The starting design was a 63-residue minibinder set against a Bacteroidota protein containing a quercetin 2,3-dioxygenase C-terminal cupin domain. All structures and binding outcomes here were computed by a model, and none was measured experimentally.

Target sequence: MITQTEGRIILSEMQPHTQTPTFHKTHIWEKGETQNYELEYVEKVLLLPNCTFSLPVSSVHSVLIIPYIGDLYVENTRIGQKCIEEHQTFSLQANLYSEILNPYQDEMVTFFIAKYSNVLAEELNDISIQVSKNELLPIPASSWIGQFDGRQKGKLSLSNKHKDVLVYVVDGAFEVQDRLLHAEDALLLNSVDMVDFEALSNEAILLFFELALHTKRG

Starting binder: GKRIRAFELTEKDAEQVIKLVEEFEAYDPDIQAEVYEFTTEDGKKYEVTLTRDGKDIAVEITE

Predicted structure:
Amino acid sequence: MITQTEGRIILSEMQPHTQTPTFHKTHIWEKGETQNYELEYVEKVLLLPNCTFSLPVSSVHSVLIIPYIGDLYVENTRIGQKCIEEHQTFSLQANLYSEILNPYQDEMVTFFIAKYSNVLAEELNDISIQVSKNELLPIPASSWIGQFDGRQKGKLSLSNKHKDVLVYVVDGAFEVQDRLLHAEDALLLNSVDMVDFEALSNEAILLFFELALHTKRG
Amino acid sequence: GKRIRAFELTEKDAEQVIKLVEEFEAYDPDIQAEVYEFTTEDGKKYEVTLTRDGKDIAVEITE
């Protein structure tokens, strides 16, 4: 008898929302107050045309920005305006007041924000999920994203054993560790060494976060 | 008032905004929004509106 991996499905309809005149935010997941994960939360943001969204500000935090639909700009006094394209990610420290600009006059943009309680290097990374289909591509902060054709199977192999992992379906449908997930569903997996999955629709997109624990500080 | 974007601030003014955020973060958590006034290095007066959004504080700066 095969024992199923411990996990909890976070259905899209159970995820809290914040609506303002300029953006809509879905709070995909946040860590509990007693948990010692470096990742504090993951959010999906839909930003209206020609509007700005303020990034969190903290002397001790960093953010990872993952564009999904549309190009965007990150703006602050140090970098000025930096374009982050759909096929890129950008990480930066939250120690300087920063905003995201939707530069389109008539199109919404959609992106993910992951907030970390540790330092991430300021870094622009290319990810080409449409060119390198049917495989997971690494992105900063022990995260991965990939686009898959229907019936394609895959695995995330973790470098350390017994890790907690957050899985999110960006688009399409997947079976992940024997759970059916639709678009915008998330799955928290506990103490896993690898994650098996199969895409159930074409052009399906899956996003992974390893929930790393804070390391002891010297 | 006219909205001021983050890149339009000097580094010193941006540091002042961070200090206001830190002060508001430590302030009465039942207060959901507050407006602060500050004067920039070049003598302009801005209003900084801070609003709680979960664990974060949203910032809007207007002239």

The binder met the target with its N-terminal loop, first helix, and second and third strands. Its Ala6, Leu9, Val17, Val59 and Ile61 gathered around target Tyr97, while Arg3, Arg5, Asp53 and Asp56 formed salt bridges with target Glu99, Glu75, Lys25 and Lys115, respectively. Each mutant was built from and compared with the best design so far, called the reference. Substitutions always refer to the binder.

## Mutant 1: Ala6→Glu, Phe7→Leu, Lys55→Arg

All three were loop positions. Ala6 lay against target Tyr97, Ser98 and Glu99, with a backbone hydrogen bond to Glu99. Phe7 touched target Glu75, Gly80 and Gln81, and Lys55 grazed Glu30 and Lys31.

The combination was expected to weaken binding greatly, and the model could no longer place the binder reliably. A new carboxylate near target Glu99 may have been repelled, but no substitution was tested separately.

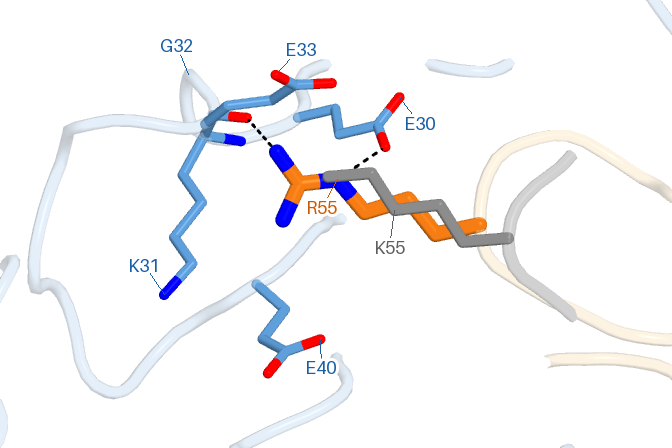
Lys55→Arg near target Glu30, Lys31 and Glu33, with the old side chain gray, the new one orange and target residues blue. The close-ups each come from a single predicted structure, whose polar contacts are dashed; some don't hold up in repeat predictions, and the text doesn't count them.

## Mutant 2: Val17→Leu

Val17, in the first helix, rested on target Tyr97. Put simply, leucine made the modelled binder stick less tightly. It still reached Tyr97, but binder Phe7 lost target Gln81 and small contacts appeared elsewhere. The longer side chain may have nudged the fit.

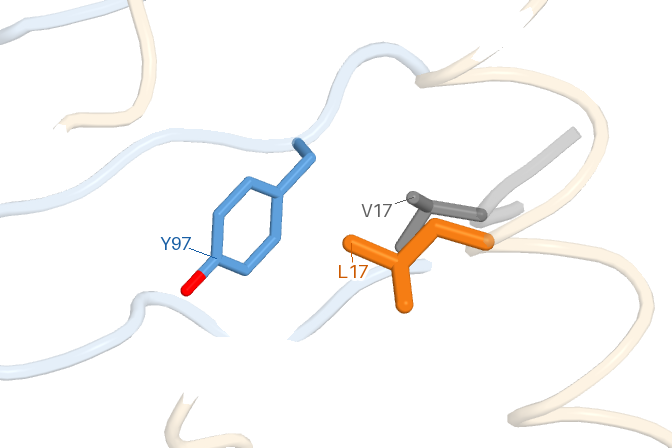
Val17→Leu beside target Tyr97.

## Mutant 3: Phe7→Ser, Ile18→Leu, Tyr36→Ala

Phe7 lay across target Glu75, Gly80 and Gln81, and helical Ile18 touched Val57 and Leu96. Tyr36, in the first strand, had no lasting contact.

Carrying these, the binder was predicted to be stronger, and it became the reference. Ser7 kept only target Gly80, Leu18 reached Val57, Ser58, Ser59 and Asn95, and Ala36 stayed clear. Binder Glu22 gained a hydrogen bond to target Ser59, and Val59 a backbone one to Tyr97. The binder seemed to have reseated, though no single substitution could be credited.

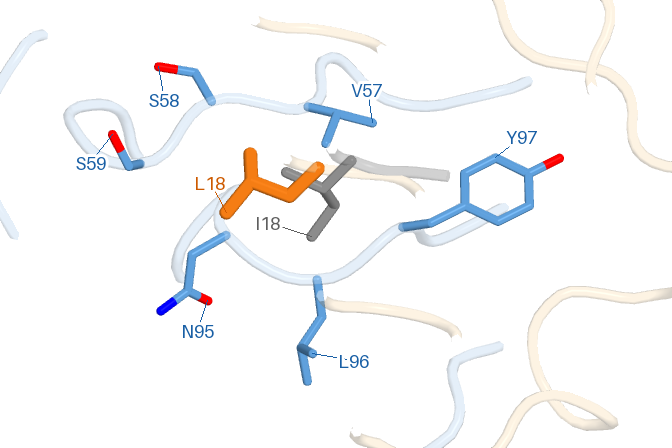
Ile18→Leu among target Val57, Ser58, Ser59, Asn95 and Leu96.

## Mutant 4: Leu18→Glu

Leu18 sat against target Val57 and the polar residues around it. Glutamate was expected to weaken binding. It touched Val57 and Leu96 and hydrogen-bonded to the Tyr97 backbone, but hydrogen bonds from binder Leu9, Glu22 and Val59 disappeared. Putting a charge against nonpolar side chains probably cost more than the new bond repaid.

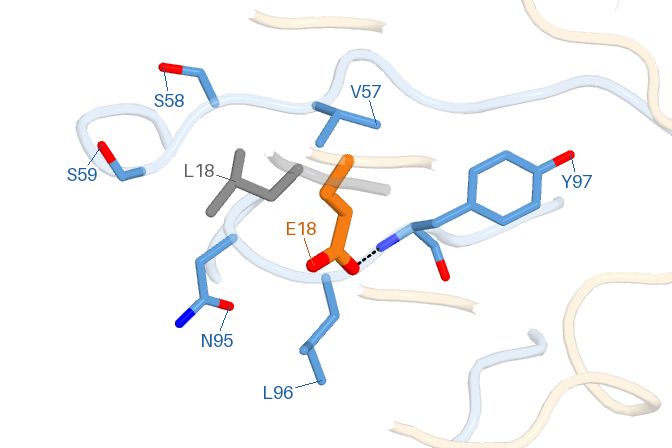
Leu18→Glu near target Val57, Leu96 and Tyr97.

## Mutant 5: Lys45→Glu

Lys45, in the second strand, made no persistent contact with the target. In the prediction, the mutant stuck about as tightly as before, and the reference stayed. Glu45 was also clear of the target, which likely explained why reversing the charge mattered so little.

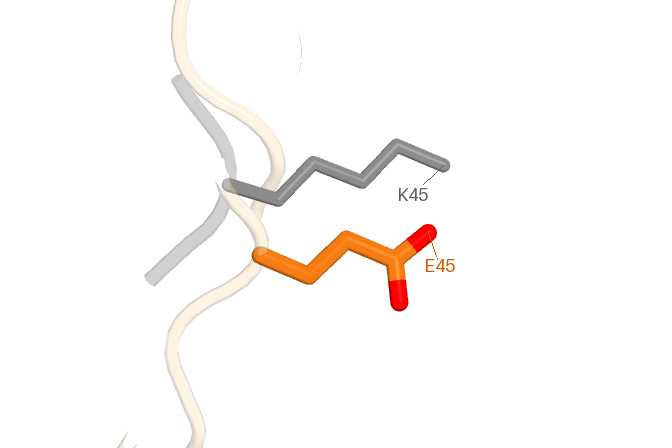
Lys45→Glu, with no target residue close enough to draw.

## Mutant 6: Leu9→Gly, Leu18→Met, Glu22→Ala

Loop residue Leu9 hydrogen-bonded through its backbone to target Thr77. In the helix, Leu18 covered target Val57 and Glu22 bonded to Ser59.

With these substitutions, the binder was probably far weaker than the reference. Met18 found target Val57, Asn95, Leu96 and Tyr97, but Gly9 only brushed Thr77 and Ala22 lost Ser59. The missing hydrogen bonds and a floppier loop may both have contributed.

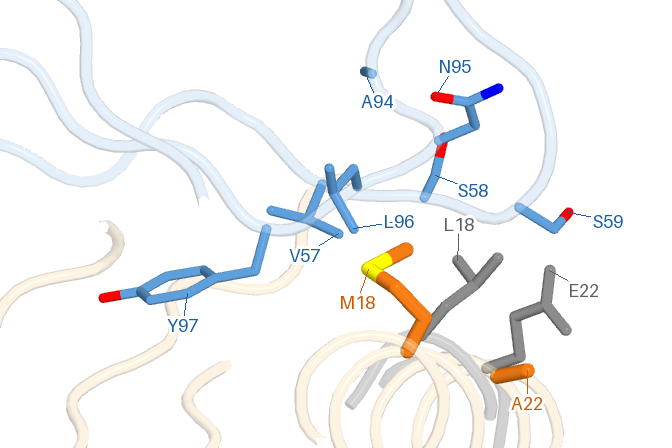
Leu18→Met and Glu22→Ala by target Val57, Ser59, Leu96 and Tyr97.

## Mutant 7: Ala6→His

Ala6 nestled against target Tyr97, Ser98 and Glu99, its backbone bonded to Glu99. Histidine was expected to weaken binding severely, and no dependable bound arrangement emerged. This isolated change suggested there was too little room for a ring where the binder's backbone approached the target.

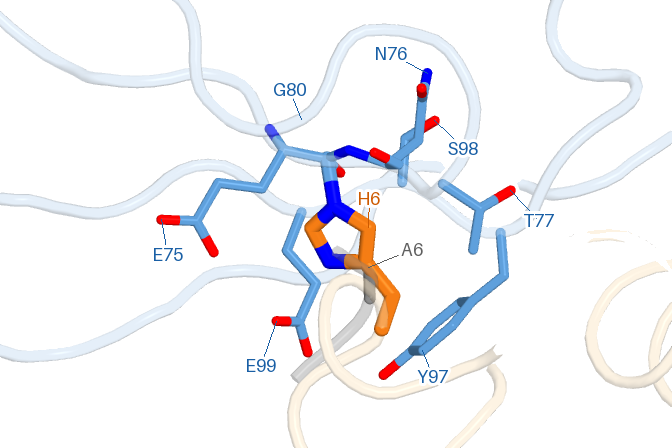
Ala6→His near target Glu75, Tyr97, Ser98 and Glu99.

## Mutant 8: Ala58→Gln

Ala58, in the third strand, did not consistently touch the target. Glutamine made the modelled binder hold on more tightly, and this mutant became the reference. Gln58 lay against target Phe23, Phe53 and Ser54, hydrogen-bonding to both the backbone and side chain of Ser54. It apparently spanned a gap that alanine could not, with a neutral amide suited to both aromatic and polar neighbours.

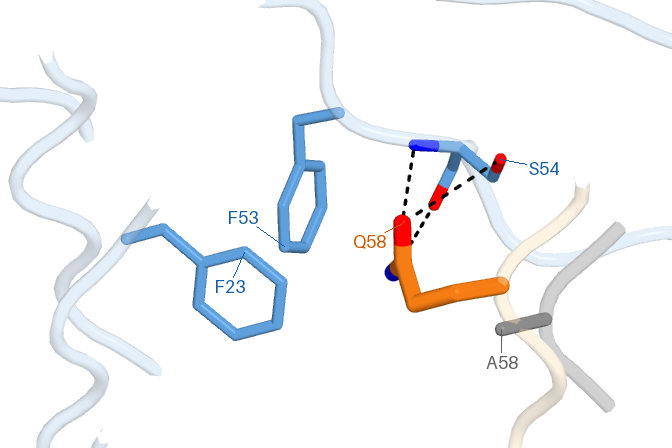
Ala58→Gln beside target Phe23, Phe53 and Ser54.

## Mutant 9: Asp53→Glu

Asp53, in the second strand, formed a salt bridge with target Lys25. Carrying glutamate, the binder was probably weaker than the reference. Yet Glu53 kept the bridge, hydrogen-bonded to target Thr18 and touched Phe23. The contacts did not explain the decline.

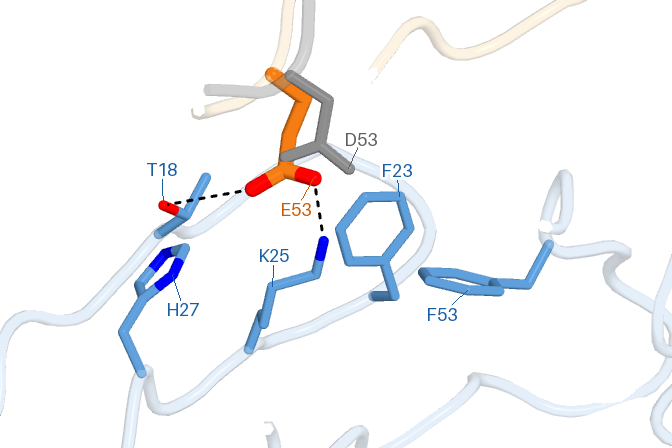
Asp53→Glu near target Thr18, Phe23 and Lys25.

## Mutant 10: Gln58→Glu

Gln58 touched target Phe23 and Phe53 and bonded to Ser54. Glutamate was expected to weaken binding sharply. Despite its similar shape, it held none of those contacts. A carboxylate cannot donate a hydrogen bond as an amide does, and its charge was probably unwelcome beside the aromatic rings.

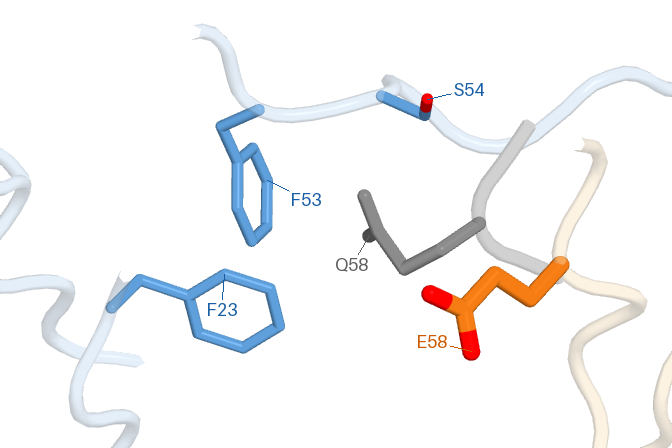
Gln58→Glu beside target Phe23, Phe53 and Ser54.

## Mutant 11: Ala6→Val, Leu9→Phe, Leu18→Phe

Ala6 touched target Tyr97 and Glu99, Leu9's backbone bonded to Thr77, and Leu18 touched Val57. Put simply, the predicted grip loosened.

Val6 added target Glu75 but lost the backbone bond to Glu99, Phe9 merely skimmed Thr77, and Phe18 spread onto Ser58, Ser59 and Asn95. Binder Arg3 traded target Thr52 and Glu99 for Glu75 and Leu101. The combined bulk may have displaced the N-terminal loop.

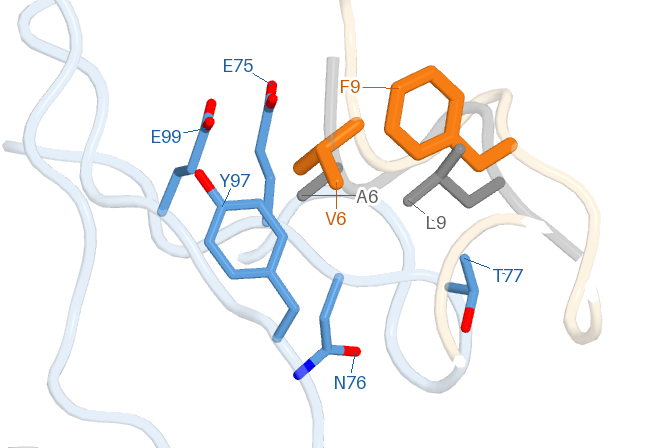
Ala6→Val and Leu9→Phe near target Glu75, Thr77, Tyr97 and Glu99.

## Mutant 12: Leu9→Phe, Ala14→Gly, Glu22→Gln

Leu9 made its backbone bond to target Thr77, and helical Ala14 grazed Thr77 and Leu96. Glu22 had no regular partner in this reference.

Carrying all three, the binder was predicted to be much weaker. The new residues made only glancing contacts, and binder Gln58 lost target Phe23, Phe53 and the Ser54 backbone. Glycine may have destabilized the helix, or Phe9 may have shifted the loop.

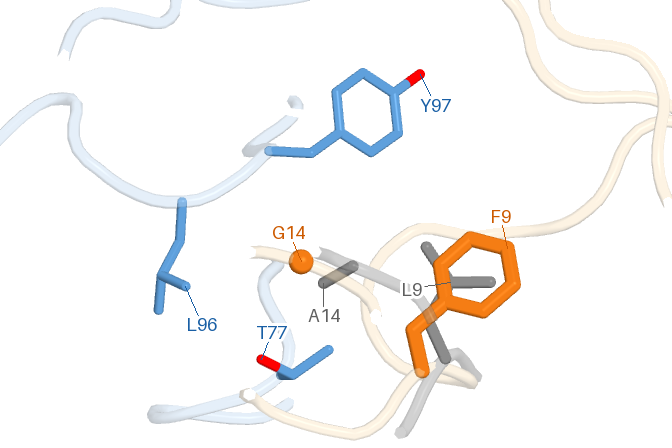
Leu9→Phe and Ala14→Gly near target Thr77, Leu96 and Tyr97.

## Mutant 13: Asp56→Phe

Asp56, in the third strand, hydrogen-bonded to target Tyr41, paired with Lys115 and touched Pro56. Phenylalanine was expected to weaken binding greatly. Only the Pro56 contact survived, and nearby binder Gln58 lost its hydrogen bonds to target Ser54. The carboxylate had probably anchored this stretch of strand in a way a nonpolar ring could not.

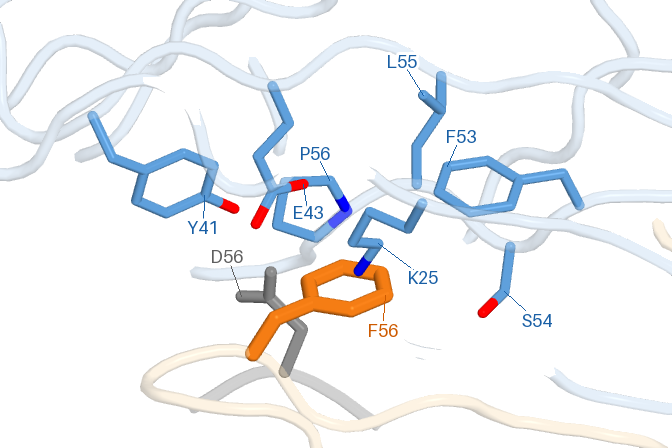
Asp56→Phe near target Tyr41, Ser54 and Pro56.

## Mutant 14: Leu18→Ile

In the reference, Leu18 touched only target Val57. Isoleucine made the modelled binder stick more tightly, and this mutant became the reference. Ile18 contacted both Val57 and Leu96, and binder Leu9 regained target Tyr97. Branching nearer the backbone seemed to fit this nonpolar patch better. Since this restored the starting residue, mutant 3 may have owed its gain to its other substitutions.

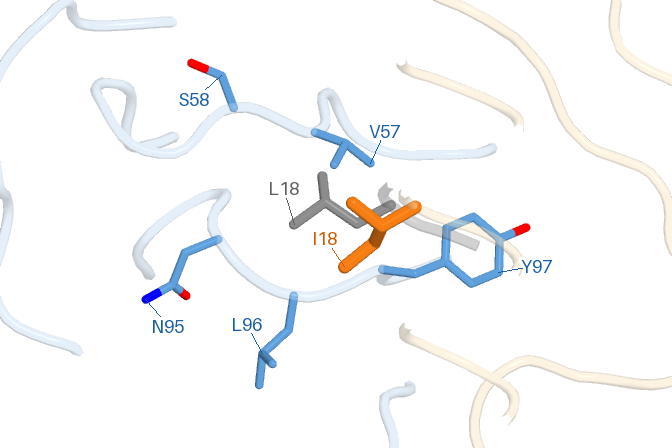
Leu18→Ile near target Val57, Leu96 and Tyr97.

## Mutant 15: Arg3→Gly, Ala6→Asn, Thr10→Pro

In the N-terminal loop, Arg3 hydrogen-bonded to target Thr52, Ala6 sat against Glu75, Tyr97 and Glu99, and Thr10 brushed Thr77.

With these substitutions, the binder was probably far weaker, and the model found no convincing placement. Enlarging position 6 was again a suspect, though losing the arginine or constraining the loop with proline could also have mattered.

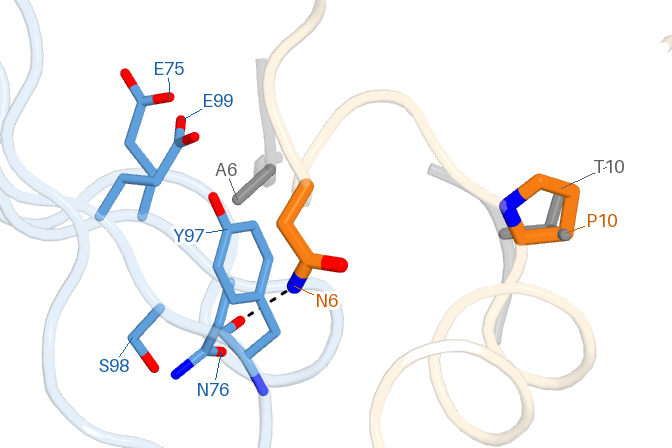
Ala6→Asn and Thr10→Pro near target Glu75, Tyr97 and Glu99.

## What the predictions favored

The best design was mutant 14, which differed from the start by Phe7→Ser, Tyr36→Ala and Ala58→Gln. It was predicted to bind far better than the start, with a confidently modelled interface.

Final binder: GKRIRASELTEKDAEQVIKLVEEFEAYDPDIQAEVAEFTTEDGKKYEVTLTRDGKDIQVEITE

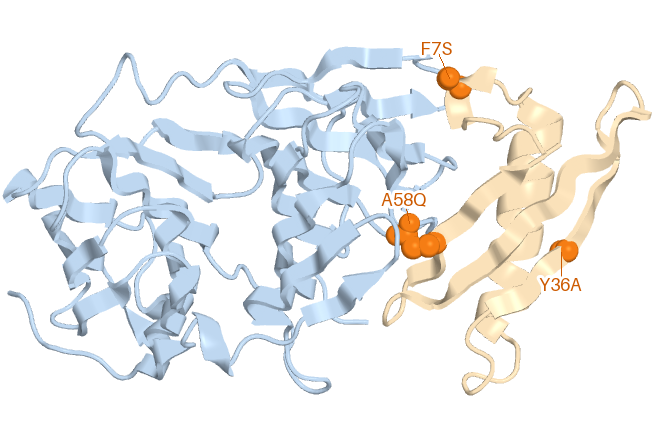
The final complex, with the target pale blue, the binder pale orange and side chains differing from the start as orange spheres.

On one side of the site, the predictions favored compact nonpolar residues around target Tyr97, Val57 and Leu96. Binder Ala6 kept its backbone bond to target Glu99, and every mutant that enlarged it fared worse, although only histidine was tested alone. Valine was preferred to leucine at 17, and isoleucine to leucine at 18. Leu9 and Val59 also lined Tyr97, while Arg3 and Arg5 engaged target Thr52 and Glu75.

On the other side, they favored specific polar groups: Asp53 for target Lys25, Asp56 for Tyr41 and Lys115, and neutral Gln58 for Phe23, Phe53 and Ser54. They argued against bulk at binder position 6, negative charge at 18 or 58, a longer acid at 53, and an aromatic ring in place of Asp56.